# Designing a helical minibinder for a Bacteroidota response regulator receiver

A methionine sat at the middle of the binding site on this target, a response regulator receiver from Bacteroidota, where two helices of an 84-residue minibinder met around it. All structures and binding effects described here are computed predictions and may be mistaken.

Target sequence: MRNLKNLLVDDDEISLMLSEMMFEKDSFFEEPKKFLDGTYALEYLKQDYSDDKTYAIILDINMPLMNGWEFLESIEPFVSAQNTYVFMLSSSSDQSDIEKSNTIDLVKGYFTKPLQTEHLNKIQELINK

Starting binder: SEDRKTLLKLAKIVKKGRKKVKKGIDDLEEIKEMKKEIKEYIKIVKKYVGKEGYPYYQTILELFEDILEELEELEEEMKKKKKQ

Structure prediction before any mutation:
Amino acid sequence: MRNLKNLLVDDDEISLMLSEMMFEKDSFFEEPKKFLDGTYALEYLKQDYSDDKTYAIILDINMPLMNGWEFLESIEPFVSAQNTYVFMLSSSSDQSDIEKSNTIDLVKGYFTKPLQTEHLNKIQELINK
Amino acid sequence: SEDRKTLLKLAKIVKKGRKKVKKGIDDLEEIKEMKKEIKEYIKIVKKYVGKEGYPYYQTILELFEDILEELEELEEEMKKKKKQ
């Protein structure tokens, strides 16, 4: 496994806390980095990004200041879809959001909150392929 | 809302429980007592499954059940060692 970096980006404190615990209980995943704000996650990624690392980013859509779509637009110029796996995590299964996510190469999946074991299994499958 | 306060309280409780198990418990009586507490939280959380915020209560329930399973494994290991 190349240096796997797990990022949780979500303005909901409860969602972040529960998602973190789901990651920590799975032996495949390392402890995730939590961000309550897309702008802090963006700053972290600008400093940390390397083609030699693998990134799994769990990204909430509806956030104040910088929503999930704006976050994706901001990182797209400097990350590669080859080593960066974005999974949208939304409180709703809005069909237009699902369709939009399917047009973005960085986005590898769309999950409805809360983060579940089956989502983590899917993430592991995709990264290991 | 009161549901969010309850969710936050339960999420913090399960987080504390996970930290304690992760640190390790080397006292059989402490494990037994913690199992009783976790079983009570499972009963409490099950009352909320299906209410507003349902997806989060299901996650909290799963996390408590994982703690209970880990405690049961630790208890079995310690019983075997103490018999020897």

That methionine, the target's M21, belonged to a hydrophobic patch with I14, M17, L18, M22 and the loop residue P114, bordered by the charged D12, E20, E24, K25 and K34. The binder approached it with helices 1 and 3. In each round, edits were made to the parent sequence, meaning the best design so far.

## Helix 1 over the hydrophobic patch

Round 1 tried V14F, which one would expect to bind far more weakly than the parent sequence. Like the valine, the ring packed on target M21, but binder K15, R18 and I60 lost packing while L7, L8 and A11 gained some. This reshuffling suggests too little room for a ring. The edit was dropped.

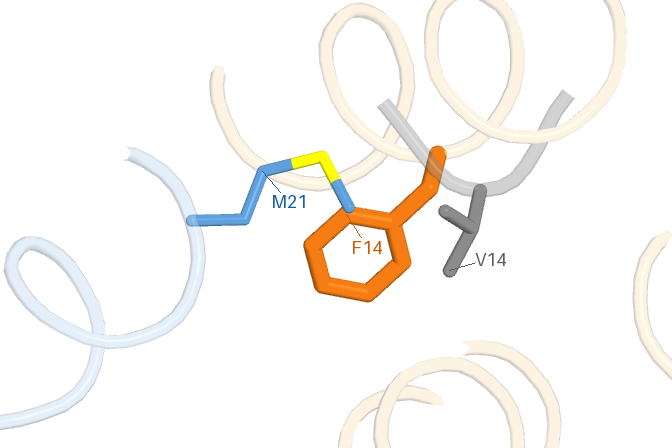
V14F beside target M21, with the old side chain in gray, the new one in orange and target residues in blue. Each close-up shows one of several predicted models, with close polar atoms joined by dashes; the text counts only contacts that most of the models share.

In round 2, the L7F variant's predicted affinity fell sharply, and it was discarded. Leucine had only grazed target I14, whereas phenylalanine lay against I14 and L18. However, the binder lost contacts with target M17, M21 and P114, so the ring may have wedged the surfaces apart.

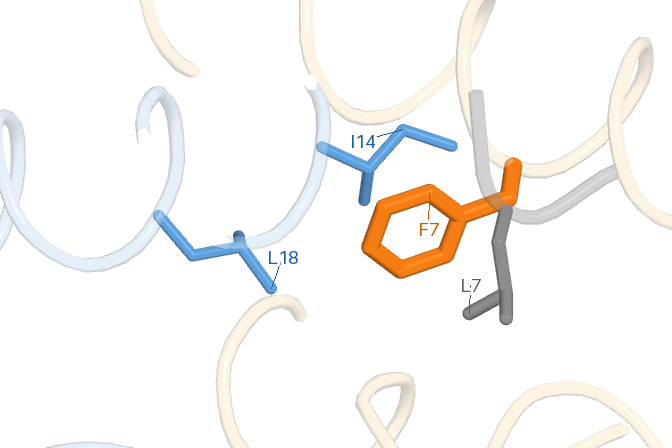
L7F with target I14 and L18.

## The ends of the patch and helix 3

With R4Q/E62P/L63F made in round 3, the binder was predicted to grip more loosely, so the parent sequence stayed. Binder positions 4 and 62 lost their salt bridges to target D12 and K25, while F63 covered target M21 and M22 as leucine had. Proline also tends to disrupt helices, but no edit could be blamed individually.

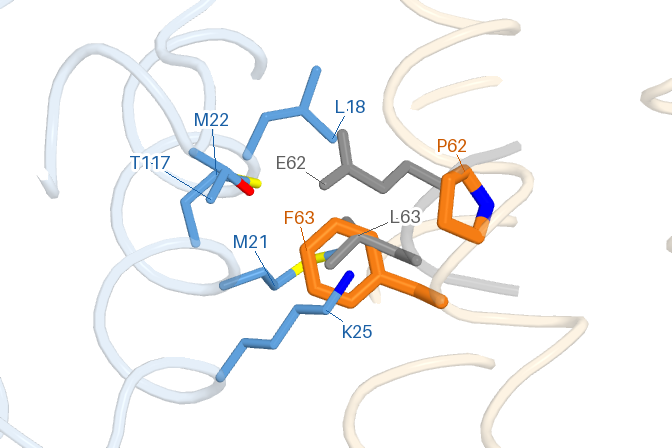
L63F and E62P near target L18, M21, M22 and K25.

Swapped into the parent sequence in round 4, R4K/L7Y/Y56F severely impaired predicted binding and was rejected. Binder K4 made no steady contact, Y7 packed on target I14, and F56 lost I14 while touching K113. Neither arginine's salt bridge nor tyrosine's hydrogen bond to target D12 survived, though these losses could not be separated from the added bulk at position 7.

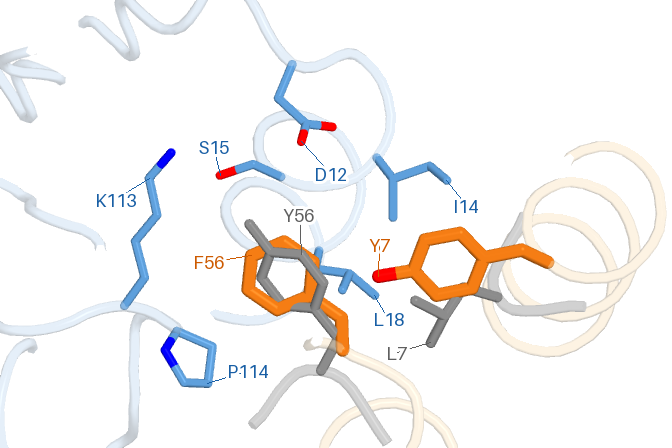
Y56F and L7Y near target D12, I14, L18 and P114.

When R4Y/A11P/E62K was modeled in round 5, the complex was greatly destabilized, and the variant was set aside. No reliable pose emerged, leaving the new contacts unknown. Plausible causes included a proline within helix 1, where binder A11 had brushed the patch, and a lysine replacing a salt-bridge partner of target K25.

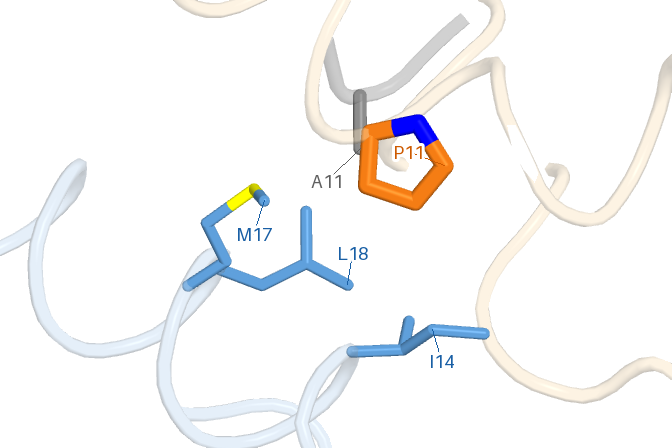
A11P with target I14, M17 and L18.

Round 6 brought V14I/P55E/T59D, expected to bind more weakly than the parent sequence and not retained. Binder I14 still packed on target M21, but E55 hardly reached target P114, and D59 lost L18 while keeping M22 and P114. Placing carboxylates against a nonpolar surface may have been costly, since they shed water reluctantly.

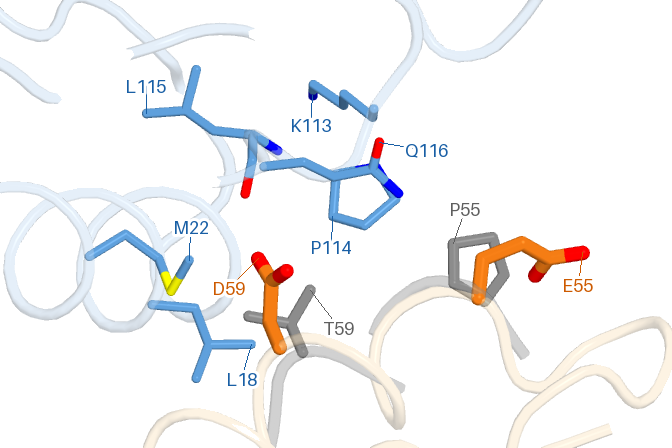
T59D and P55E near target L18, M22 and P114.

## Helix 3 and the loop before it

In round 7, the D66W variant's predicted affinity increased, and it became the parent sequence. Aspartate had packed on target K25 and formed a salt bridge with it. Tryptophan instead lay against both E24 and K25. A broad ring over the aliphatic stems of these residues was probably worth more than an exposed ion pair.

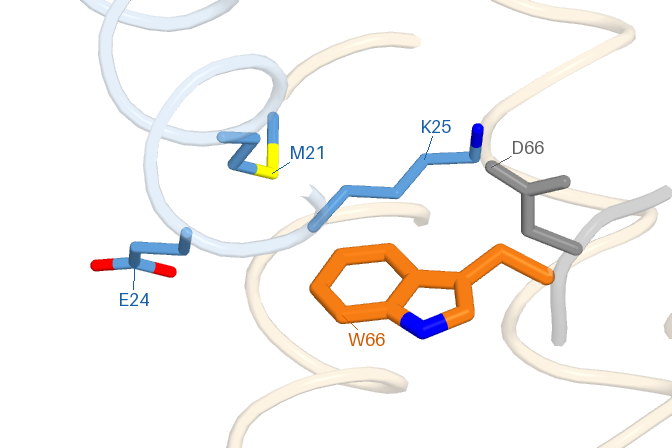
D66W with target M21, E24 and K25.

After E52P in round 8, the binder was predicted to hold on about as tightly as before. Neither glutamate nor proline at this loop position touched the target steadily, and the edit was left out.

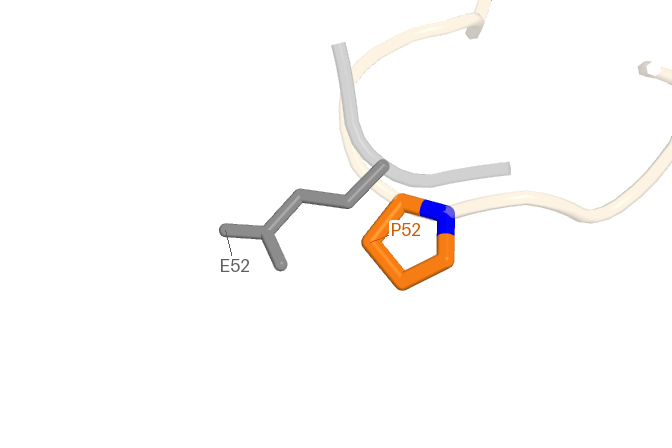
E52P, with no target residue close enough to draw.

Introduced in round 9, T59V boosted predicted binding and was carried forward alongside D66W. In the parent sequence, threonine packed only on target M22, and valine added P114. The two side chains are similar in shape, so replacing a hydroxyl with a methyl likely suited these nonpolar surroundings, consistent with the earlier setback involving aspartate.

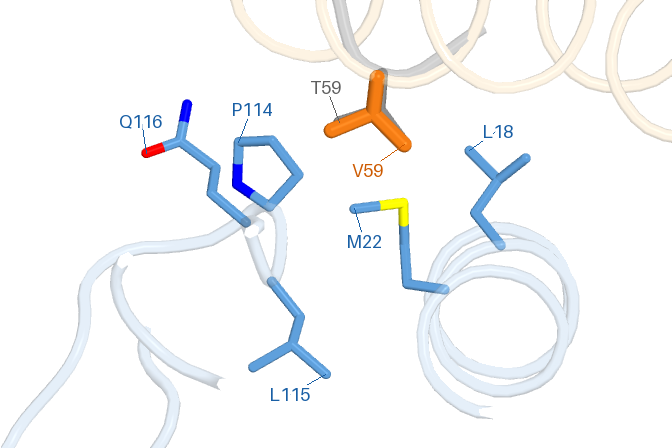
T59V with target L18, M22 and P114.

## The start of helix 1 and the outlying positions

Modeling R4F in round 10 gave a less stable complex, so arginine stayed. Phenylalanine preserved the packing on target I14 but gave up the salt bridge with D12. A wholly nonpolar ring may have been a poor neighbor for that acidic edge.

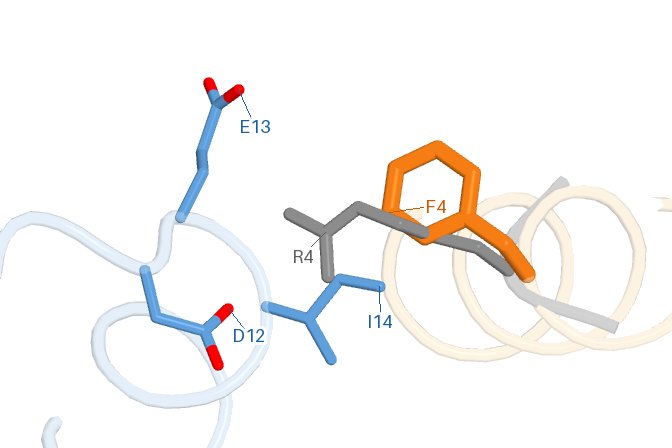
R4F with target D12, E13 and I14.

The K80S variant of round 11 would be expected to bind about as tightly as the parent sequence, and was not adopted. This helix 3 position had no steady target contact with either side chain. Binder R18 and K22 picked up contacts with target E24, to no evident benefit.

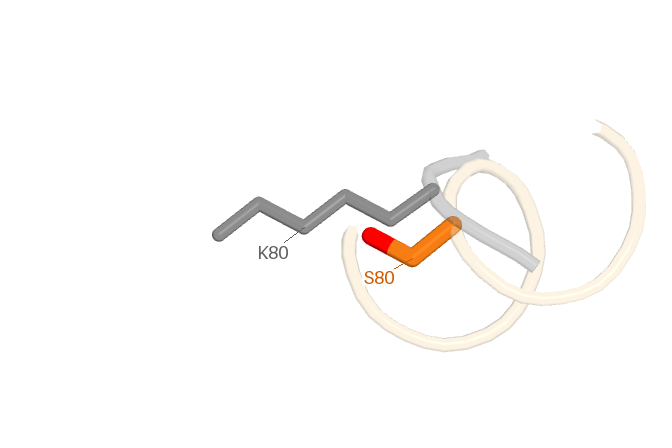
K80S, with no target residue near enough to show.

In round 12, the L7W variant's computed affinity decreased, and leucine was kept. By now leucine packed on target I14, which tryptophan scarcely touched, and a regained hydrogen bond from binder Y56 to target D12 did not compensate. As with phenylalanine and tyrosine, the ring seemed too bulky here.

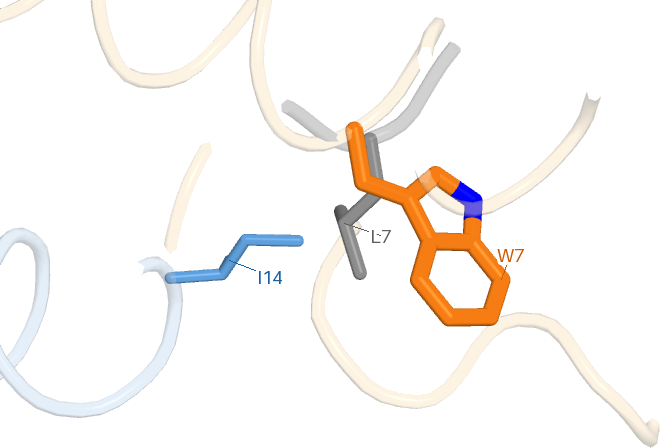
L7W beside target I14.

With V14A/K16A/E75K in round 13, the predicted grip was about the same, and the parent sequence stood. Alanine at binder position 14 still packed on target M21, while positions 16 and 75 remained out of contact. Position 14 apparently tolerated shrinking better than enlargement.

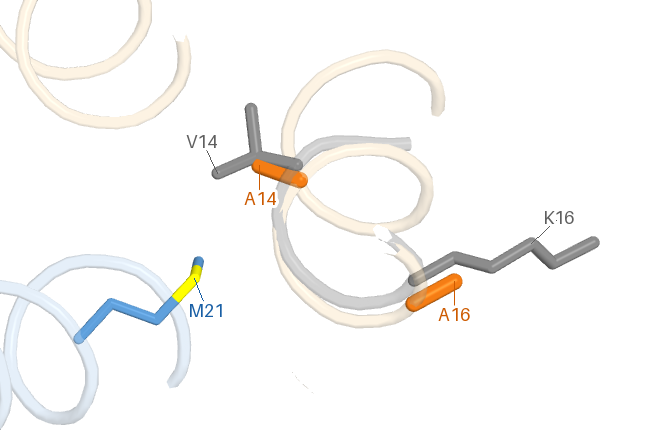
V14A and K16A, with target M21.

## The target's loop and the length of helix 1

Swapped in for round 14, P55A left predicted binding essentially unaltered and was not taken up. Proline had only skimmed target K113 and P114. Alanine packed on P114, and binder V59 reached target L18, but the closer fit brought no clear gain.

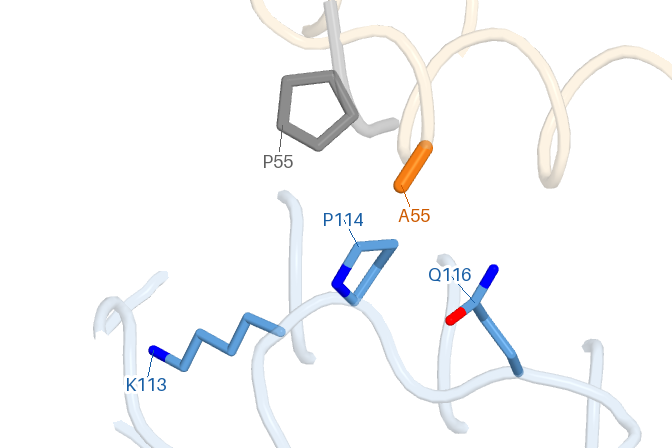
P55A with target K113, P114 and Q116.

When L7K/L8A/K12P was modeled in round 15, the complex was strongly destabilized, and the edits were abandoned. Binder K7 packed on target I14 and L18 and paired with D12, while binder R4 lost its hold on D12 and I14. Binder A8 lost target I14, and P12, like the lysine, only grazed target M17. Lost packing and a proline in the helix could both have contributed.

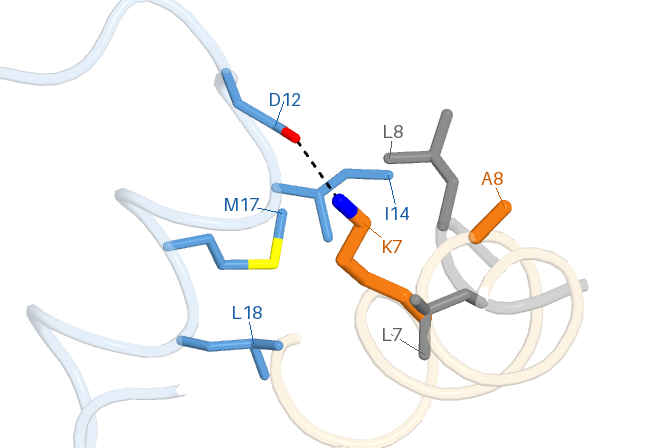
L7K and L8A near target D12, I14, M17 and L18.

Round 16 combined K15Y/R18H/P55A, expected to bind more tightly, and this became the parent sequence. Binder K15 had formed a salt bridge with target E20 but sat near the like-charged K34. Tyrosine kept the packing on target M17 and M21 and hydrogen-bonded to both E20 and K34, presumably relieving the repulsion. Binder H18 packed on target M21 and hydrogen-bonded to E24, both of which arginine had barely reached, and A55 settled on target P114. Nearby, binder K19 gained salt bridges to target E20 and E24. Since P55A alone had been neutral, the gain probably came from the helix 1 edits, whose shares were not separated.

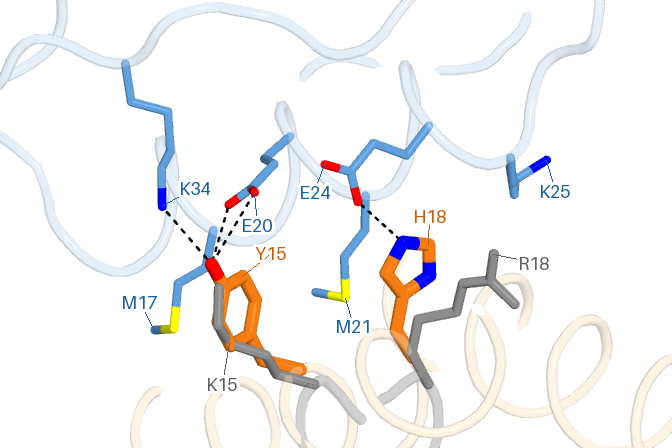
K15Y and R18H with target M17, E20, M21, E24 and K34.

In round 17, the A11V variant's predicted affinity was maintained, and alanine stayed. Valine turned glancing contacts into packing on target M17 and L18, but binder K12 and I60 lost their packing on those same residues, apparently an even trade.

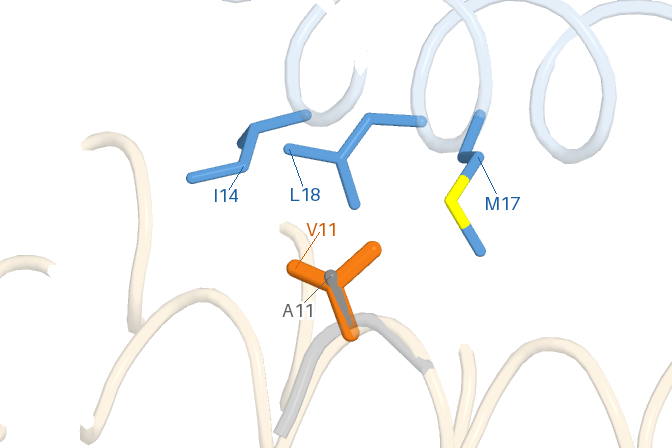
A11V with target I14, M17 and L18.

## The edge around target D12

Once Y56F was made in round 18, the binder was predicted to grip about as tightly as the parent sequence, which was retained. Both rings packed on target I14, L18, K113 and P114. The tyrosine was not hydrogen-bonded to target D12 in this parent, so its hydroxyl seemed dispensable.

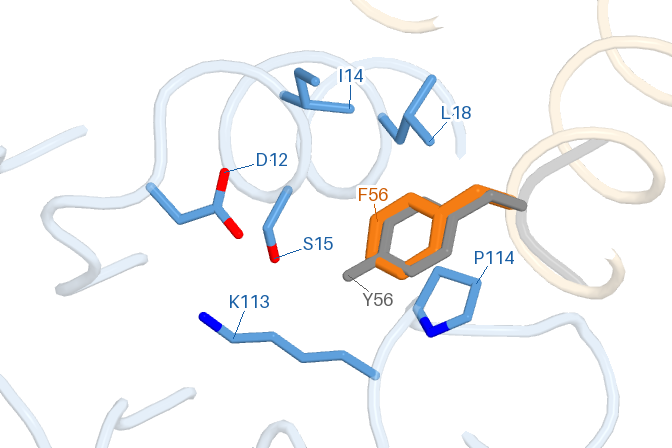
Y56F with target D12, I14, L18, K113 and P114.

Placed in the parent sequence in round 19, R4Y made little difference to predicted binding and was not kept. Tyrosine packed on target I14 but lost the D12 salt bridge, just as phenylalanine had. The contacts did not explain the milder outcome, although both the hydroxyl and the changed parent were possible reasons.

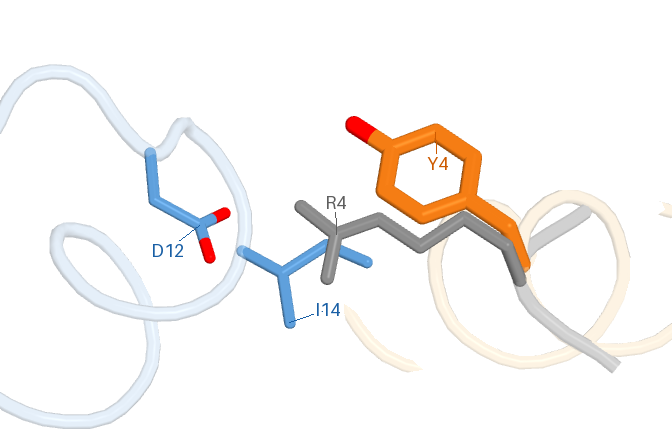
R4Y with target D12 and I14.

## The whole interface

The best design came from round 16 and carried K15Y/R18H/P55A/T59V/D66W. It had a confidently modeled interface and was predicted to bind far better than the starting binder.

Final binder: SEDRKTLLKLAKIVYKGHKKVKKGIDDLEEIKEMKKEIKEYIKIVKKYVGKEGYAYYQVILELFEWILEELEELEEEMKKKKKQ

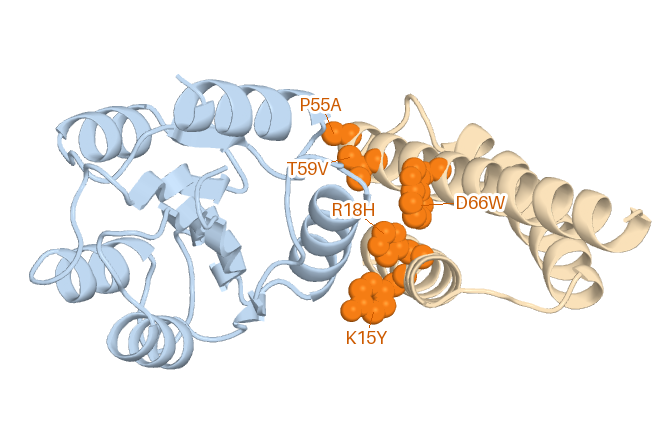
The final complex, with the target in pale blue, the binder in pale orange and side chains that differ from the start as orange spheres.

The predictions favored close nonpolar packing across the target's patch, with an aromatic ring at binder position 56 and valine at 59 against target L18 and P114. Binder L8, I60 and L63 completed this cover, while position 14 suited a small side chain over target M21.

At the charged rim, they favored rings: tryptophan at binder position 66 on target K25, and tyrosine at 15 together with histidine at 18, packing on target M21 while hydrogen-bonding to E20, K34 and E24. Arginine at binder position 4 paired with target D12, although tyrosine served about as well in the final background.

The clearest things to avoid were aromatic rings at binder positions 7 and 14, and phenylalanine at 4. Prolines at 11, 12 or 62 and carboxylates at 55 and 59 also appeared in variants predicted to bind more weakly, though always alongside other edits.